Engineer: The target is GTP pyrophosphokinase from Gammaproteobacteria.

Target sequence: MKMNEWLTRALAVAIEAHEGQLDKGGYPYILHPLRMMHEARTMPLKIVALLHDVLEESEYTVTKLREKGFPEEILDAVVAITRESEENYEDYIVRVSQNELAREVKLTDLRDNLNLARLRKLDQADIQRIERYHRALQYLTTL

Starting minibinder: MRRAERAEAYRRLLRELIEALERLERQVDRQASRSSRRARDPEFRRHKRELRLVLAYVRYLAREAEEQ

This is the structural model for those sequences.
Amino acid sequence: MKMNEWLTRALAVAIEAHEGQLDKGGYPYILHPLRMMHEARTMPLKIVALLHDVLEESEYTVTKLREKGFPEEILDAVVAITRESEENYEDYIVRVSQNELAREVKLTDLRDNLNLARLRKLDQADIQRIERYHRALQYLTTL
Amino acid sequence: MRRAERAEAYRRLLRELIEALERLERQVDRQASRSSRRARDPEFRRHKRELRLVLAYVRYLAREAEEQ
């Protein structure tokens, strides 16, 4: 299967998975993975960026993604970047750091989430989240 | 799946993607008209540019797939 067919399939999966989901500004959530896909430099990174929240935010499973024909390298990265429900965040970031595709996609994810221009006001929960993301970004950048 | 059936399924996927992306573009336009007194929201421009680039690419793939 050609890489543009995998990318096209990843687009379809991501659009379906995030249908009806909105960001804090009321824009479609899918725009976040689309921006990340555009910034990614390689086809594997683009595909992982598109799929990076699919396991967490939808009924898709690793088995369903495998049935779509995605190679194990892609699936491993998508699993690595998906935080488990009881996983400590710092432990999650360490686990992400151990997969090259997941690390690169997570850096893009953190940079997009730290774009403060999207926030009108910062409450205390926002400040705590920004601090957490900044620590994760510093950790993944200095490896 | 047979080669001809795979090619037709791929063409259907591309057409469906175009329709979905066009719906997203309209949704972004609608949200922008509600959310600001100022029409020059930087997030709106970024969202529109992103959707236009993706849509152009998928339309290119669809044309290529139809020419086979």

All structures and binding effects here are computed by a model rather than measured.

The first step is p.Val28Gly + p.Val54Ile. Binder Val28 rests on target Tyr27 and Pro28, and binder Val54 on target Leu11. What is the predicted binding consequence?

Analyst: Decline. It is a large one, with no reliable bound structure. Glycine removes a packing side chain and may loosen helix 1, while isoleucine may crowd helix 2 against the target. Either could be responsible.

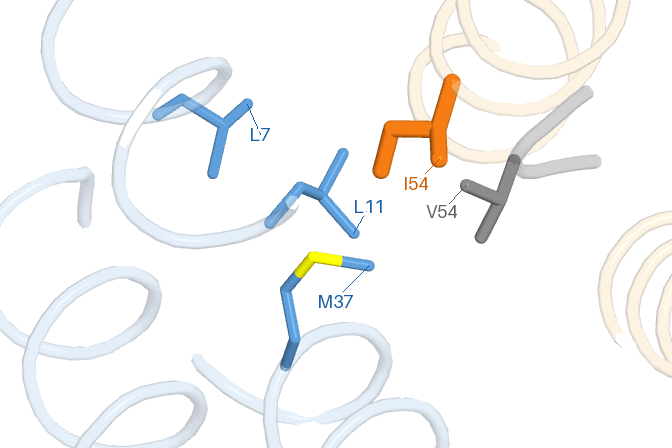
The p.Val54Ile site, with the old side chain gray, the new one orange, and target Leu7, Leu11 and Met37 blue. Only one of the repeated predictions is pictured each time, with dashes for its possible hydrogen bonds; the text goes by what most predictions agree on, which may be fewer bonds.

Engineer: In binder helix 2, Leu61 touches target Asn4, which binder Glu64 only grazes. Is the predicted effect of p.Leu61His + p.Glu64Gln on affinity positive, negative or null?

Analyst: Null, so the starting design remains the incumbent. His61 keeps that contact, Gln64 has no lasting partner, and binder Tyr10 gains a hydrogen bond to target Thr8. This edge seems to tolerate polar side chains.

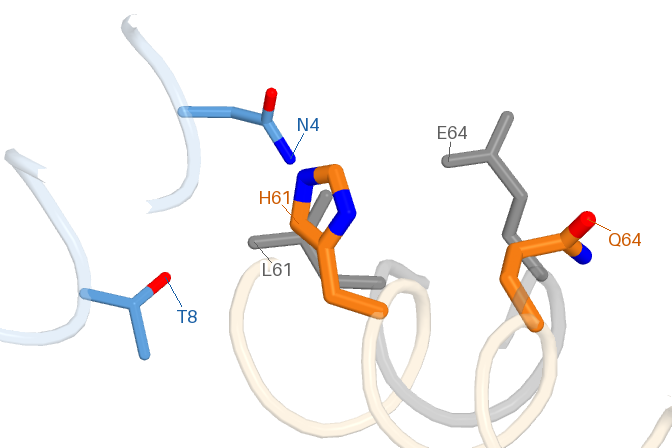
Substitutions p.Leu61His + p.Glu64Gln near target Asn4 and Thr8.

Engineer: Binder Arg46 forms a salt bridge with target Asp112, but lies against target Arg35 and near Arg118, both also positive. Binder His47 touches target Tyr27 and Leu31 and hydrogen-bonds to Arg35. If built, would p.Arg46Asn + p.His47Trp beat the incumbent?

Analyst: Probably not; it is predicted to fall far short. Asn46 disengages, and Trp47 covers target Tyr27, Pro28 and Leu31 without the hydrogen bond. Binder Glu50 and Leu51 lose their packing on target Arg35 and Leu31, so the bulky ring may be displacing helix 2.

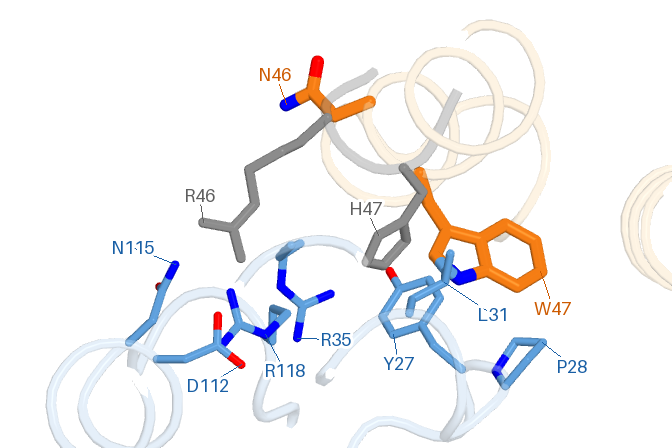
Substitutions p.Arg46Asn + p.His47Trp with target Tyr27, Leu31, Arg35 and Asp112.

Engineer: Binder Tyr10, in helix 1, lies on target Glu5 and Thr8. Would dropping p.Tyr10Arg from the panel mean missing a better binder?

Analyst: No, drop it; predicted binding declines sharply, and the binder has no dependable placement. Arginine might seem suited to the nearby glutamate, but charge apparently cannot replace the aromatic ring's packing.

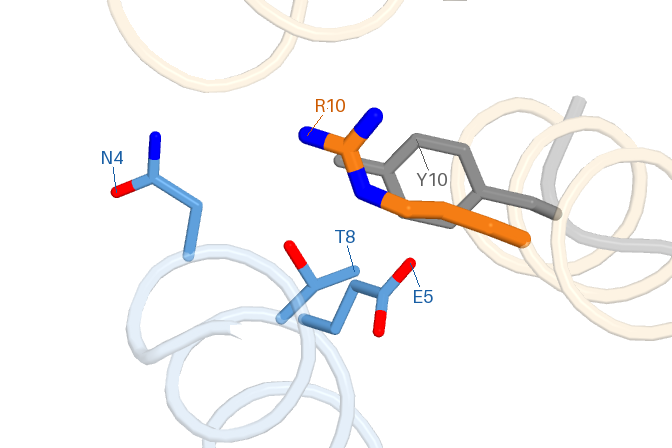
Substitution p.Tyr10Arg beside target Asn4, Glu5 and Thr8.

Engineer: Binder Leu13 contacts target Thr8, and binder Gln27 contacts target Pro28. Give me a verdict on the modelled effect of p.Leu13Tyr + p.Gln27Val.

Analyst: Decline. The fall is steep and the bound arrangement uncertain. Tyrosine may be too large here, and valine is shorter than glutamine and less favorable in a helix, but their effects cannot be separated.

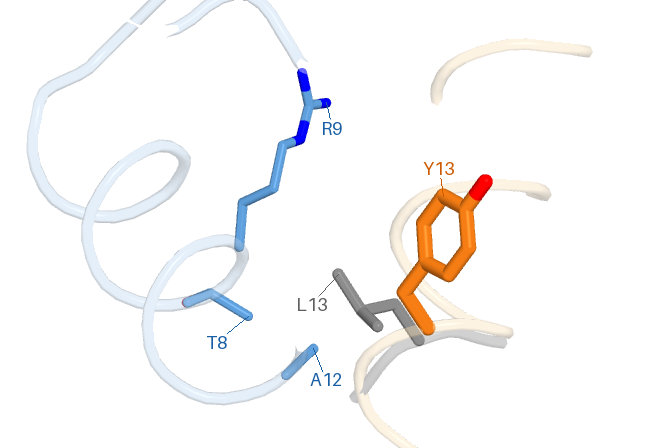
Substitution p.Leu13Tyr, laid onto the earlier design's pose, with target Thr8, Arg9 and Ala12.

Engineer: Binder Gln31 hydrogen-bonds to the backbone of target Gly25 and touches Gly26 and Tyr27 in that loop. Binder Arg46 still sits against target Arg35. Is p.Gln31Met + p.Arg46Asp computed as positive, negative or null?

Analyst: Null. Met31 keeps only target Tyr27, and Asp46 makes no stable contact. Binder Arg38 now bonds to target Gly25, and binder Asp41 pairs with target Arg120, which may offset the losses.

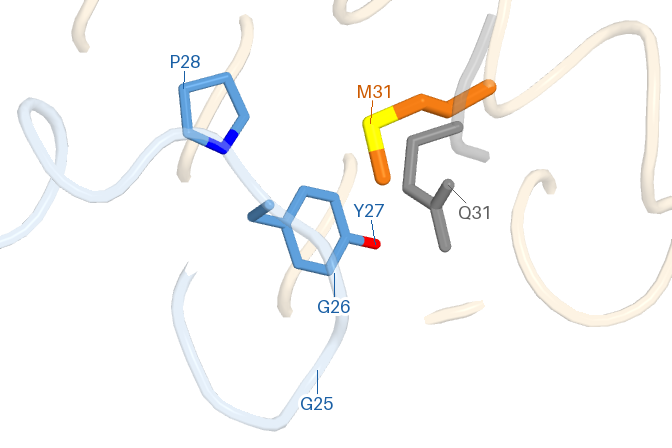
Substitution p.Gln31Met at the target loop from Gly25 to Pro28.

Engineer: Next, p.Tyr10Ser + p.Gln27Met replaces the binder's ring on target Glu5 and Thr8 and its glutamine on target Pro28. Would that variant outdo the incumbent?

Analyst: Probably not; it is expected to bind far worse, and no trustworthy complex emerges. Both steps that remove binder Tyr10 fare badly, which points to the lost ring, though Met27 may contribute.

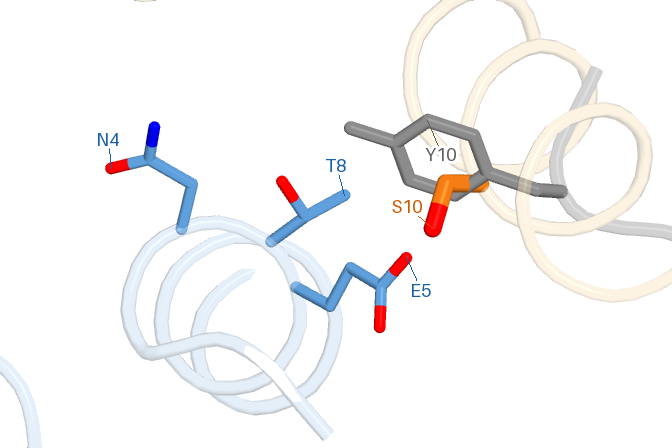
Substitution p.Tyr10Ser with target Asn4, Glu5 and Thr8.

Engineer: Binder Ala32 brushes target Tyr27, and Asp41, in the binder's loop, hydrogen-bonds to that tyrosine. I'm tempted to drop p.Ala32Ile + p.Asp41Gln. Would I miss a better binder?

Analyst: No; modelled binding is much worse. Neither new residue holds on to the target, although binder Gln31 gains a bond to the backbone of target Gly26. Losing the aspartate's hydrogen bond may matter, as may the added bulk at binder position 32.

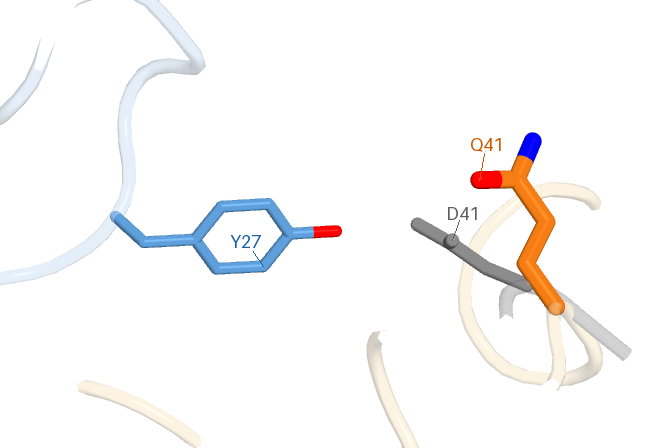
Substitution p.Asp41Gln near target Tyr27.

Engineer: Binder Leu24, in helix 1, sits against target Pro28 and Ile30. What is predicted for p.Leu24Ile?

Analyst: Improvement. This becomes the incumbent. Ile24 keeps both contacts and also reaches target Ile15. The side chain is the same size but branches nearer the backbone, which probably fits this hydrophobic patch better.

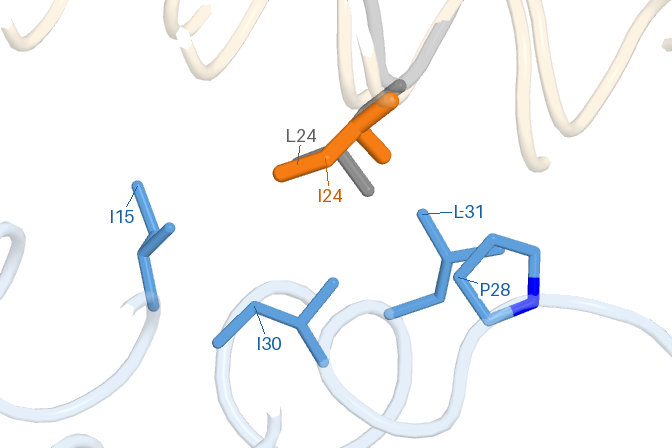
Substitution p.Leu24Ile among target Ile15, Pro28, Ile30 and Leu31.

Engineer: In this incumbent, binder Ala32 still grazes target Tyr27. Binder Arg46 lies against target Arg35 and near Arg118, now without its salt bridge. Is the expected effect of p.Ala32Gly + p.Arg46Glu positive, negative or null?

Analyst: Null. Gly32 stays marginal, and Glu46 finds no steady partner despite its opposite charge. Relief from repulsion may be cancelled by lost packing.

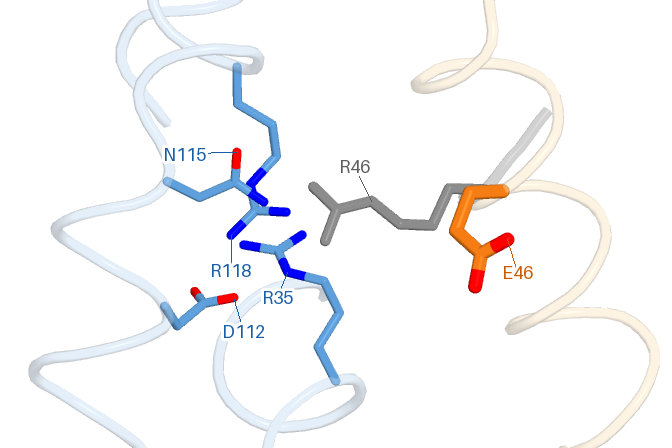
Substitution p.Arg46Glu with target Arg35, Asp112, Asn115 and Arg118.

Engineer: Then p.Leu13Ser + p.Arg46Met changes the binder's leucine on target Thr8 and that same arginine. Assuming it were built, would it beat the incumbent?

Analyst: Most likely, yes; it is predicted to bind better, and both substitutions carry forward. Ser13 lets go of the target, while Met46 lies along target Arg35 and Arg118. Binder Glu43 and Glu50 add packing on target Tyr27 and Leu34, respectively. Methionine plausibly covers the arginines' carbon chains without repelling them, though this step does not isolate it.

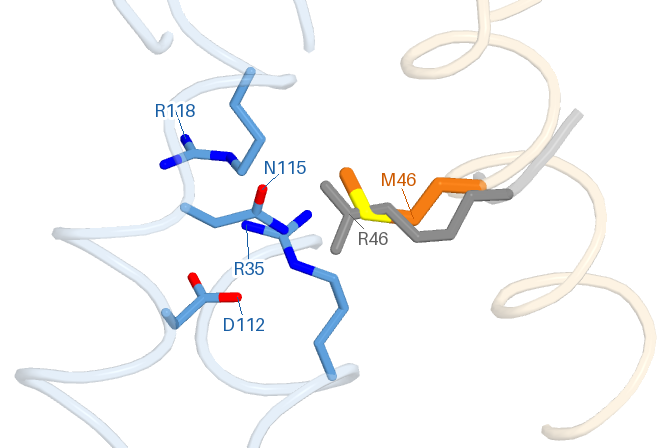
Substitution p.Arg46Met with target Arg35, Asp112, Asn115 and Arg118.

Engineer: Binder Glu50 contacts target Leu34, Arg35 and His38, while binder Val54 now only skims target Leu11 and Met37. Would leaving out p.Glu50Thr + p.Val54Thr cost me a better binder?

Analyst: Yes, keep it; predicted binding improves, making it the incumbent. Thr50 retains target Leu34 and Arg35, Thr54 hydrogen-bonds to target His38, and binder Met46 reaches target Leu119. Threonine offers valine's shape with a hydroxyl, which may suit the histidine, but the gain belongs to the pair.

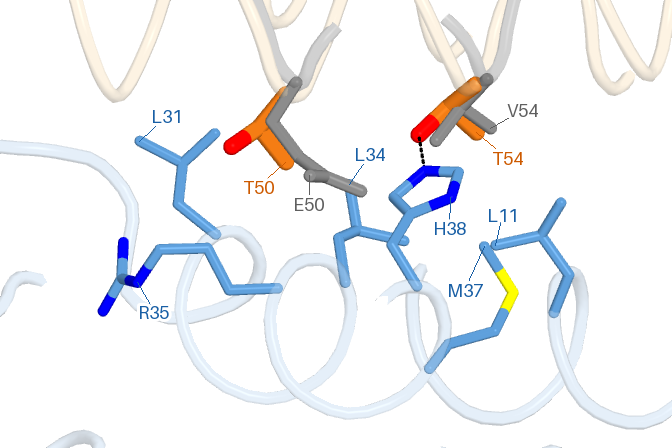
Substitutions p.Glu50Thr + p.Val54Thr with target Leu11, Leu34, Arg35, Met37 and His38.

Engineer: Binder Ser13 has no stable contact, and binder Leu61 touches target Asn4. What verdict describes the computed consequence of p.Ser13Leu + p.Leu61Phe?

Analyst: None. Leu13 meets target Thr8 and Arg9, and Phe61 adds target Leu7, but binder Tyr57 loses its hydrogen bond to target Asn4. The extra packing may merely balance that loss.

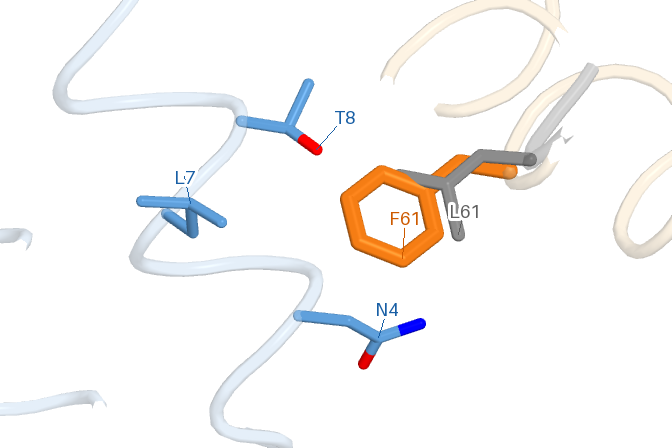
Substitution p.Leu61Phe near target Asn4, Leu7 and Thr8.

Engineer: The incumbent therefore keeps its Leu61 on target Asn4. Is p.Leu61Val alone positive, negative or null for predicted affinity?

Analyst: Null. Val61 just brushes target Thr8, and binder Ala20 slips off target Ile15. With histidine and phenylalanine also tolerated, binder position 61 appears to contribute little.

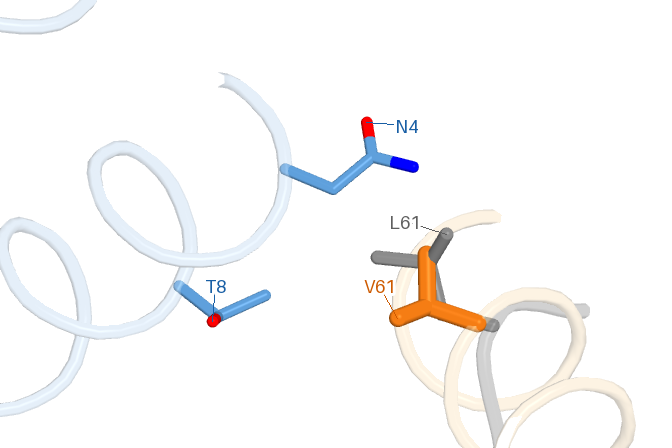
Substitution p.Leu61Val near target Asn4 and Thr8.

Engineer: Binder Gln31 bonds to target Gly25, while binder His47 rests on target Tyr27 and Leu31 and bonds to Arg35. Would p.Gln31Met + p.His47Gln bind better than the incumbent?

Analyst: Probably not; they are predicted to be about even. Met31 loses the backbone bond but still touches target Gly26 and Tyr27. Gln47 preserves the histidine's contacts, probably because its amide can likewise accept a hydrogen bond from arginine.

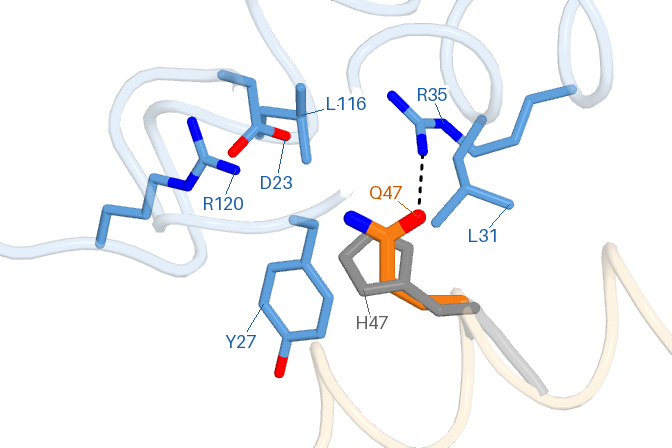
Substitution p.His47Gln with target Asp23, Tyr27, Leu31 and Arg35.

Engineer: That leaves binder His47 on target Tyr27, Leu31 and Arg35. If I drop p.His47Asn, do I miss a better binder?

Analyst: No, modelled binding is about the same. Asn47 keeps target Leu31 and the bond to Arg35. It no longer reaches target Tyr27, but binder Phe44 now does, perhaps compensating.

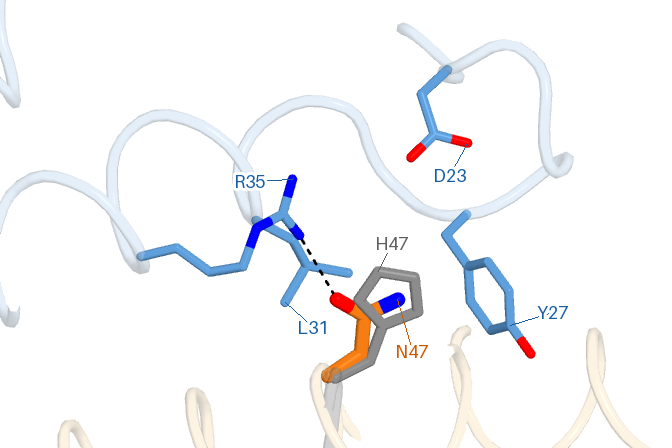
Substitution p.His47Asn with target Asp23, Tyr27, Leu31 and Arg35.

Engineer: Which design is best overall?

Analyst: The one carrying p.Leu13Ser + p.Leu24Ile + p.Arg46Met + p.Glu50Thr + p.Val54Thr. It is predicted to bind far better than the start, with a confidently modelled interface.

Final sequence: MRRAERAEAYRRSLRELIEALERIERQVDRQASRSSRRARDPEFRMHKRTLRLTLAYVRYLAREAEEQ

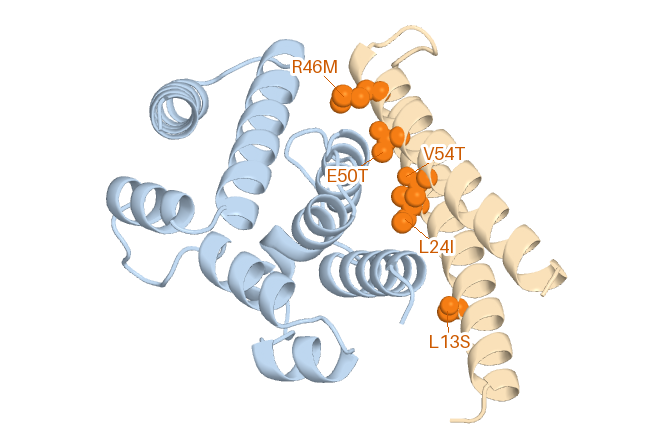
The whole final complex, with the target pale blue, the binder pale orange, and side chains that differ from the start as orange spheres.

Engineer: What does this target want from a binder?

Analyst: On binder helix 1, the predictions favor tyrosine at position 10 and a hydrophobic stripe of Leu14, Leu17, Leu21, Ile24 and Val28, running from target Thr8 past Ile15 to Tyr27 and Pro28. Isoleucine at 24 is the only gain traced to a single substitution.

On binder helix 2, they favor uncharged packing against target Arg35, as Met46 provides, and a modestly sized hydrogen-bond acceptor at 47, where histidine, glutamine and asparagine all serve. Threonines at binder positions 50 and 54 help as a pair, the latter bonding to target His38. Binder positions 31 and 61 are tolerant.

The predictions argue against replacing binder Tyr10. They also caution against Tyr13, Val27, Gly28, Ile32, Gln41, Trp47 and Ile54 in the binder, although each appears only in a paired substitution, so its individual cost is uncertain.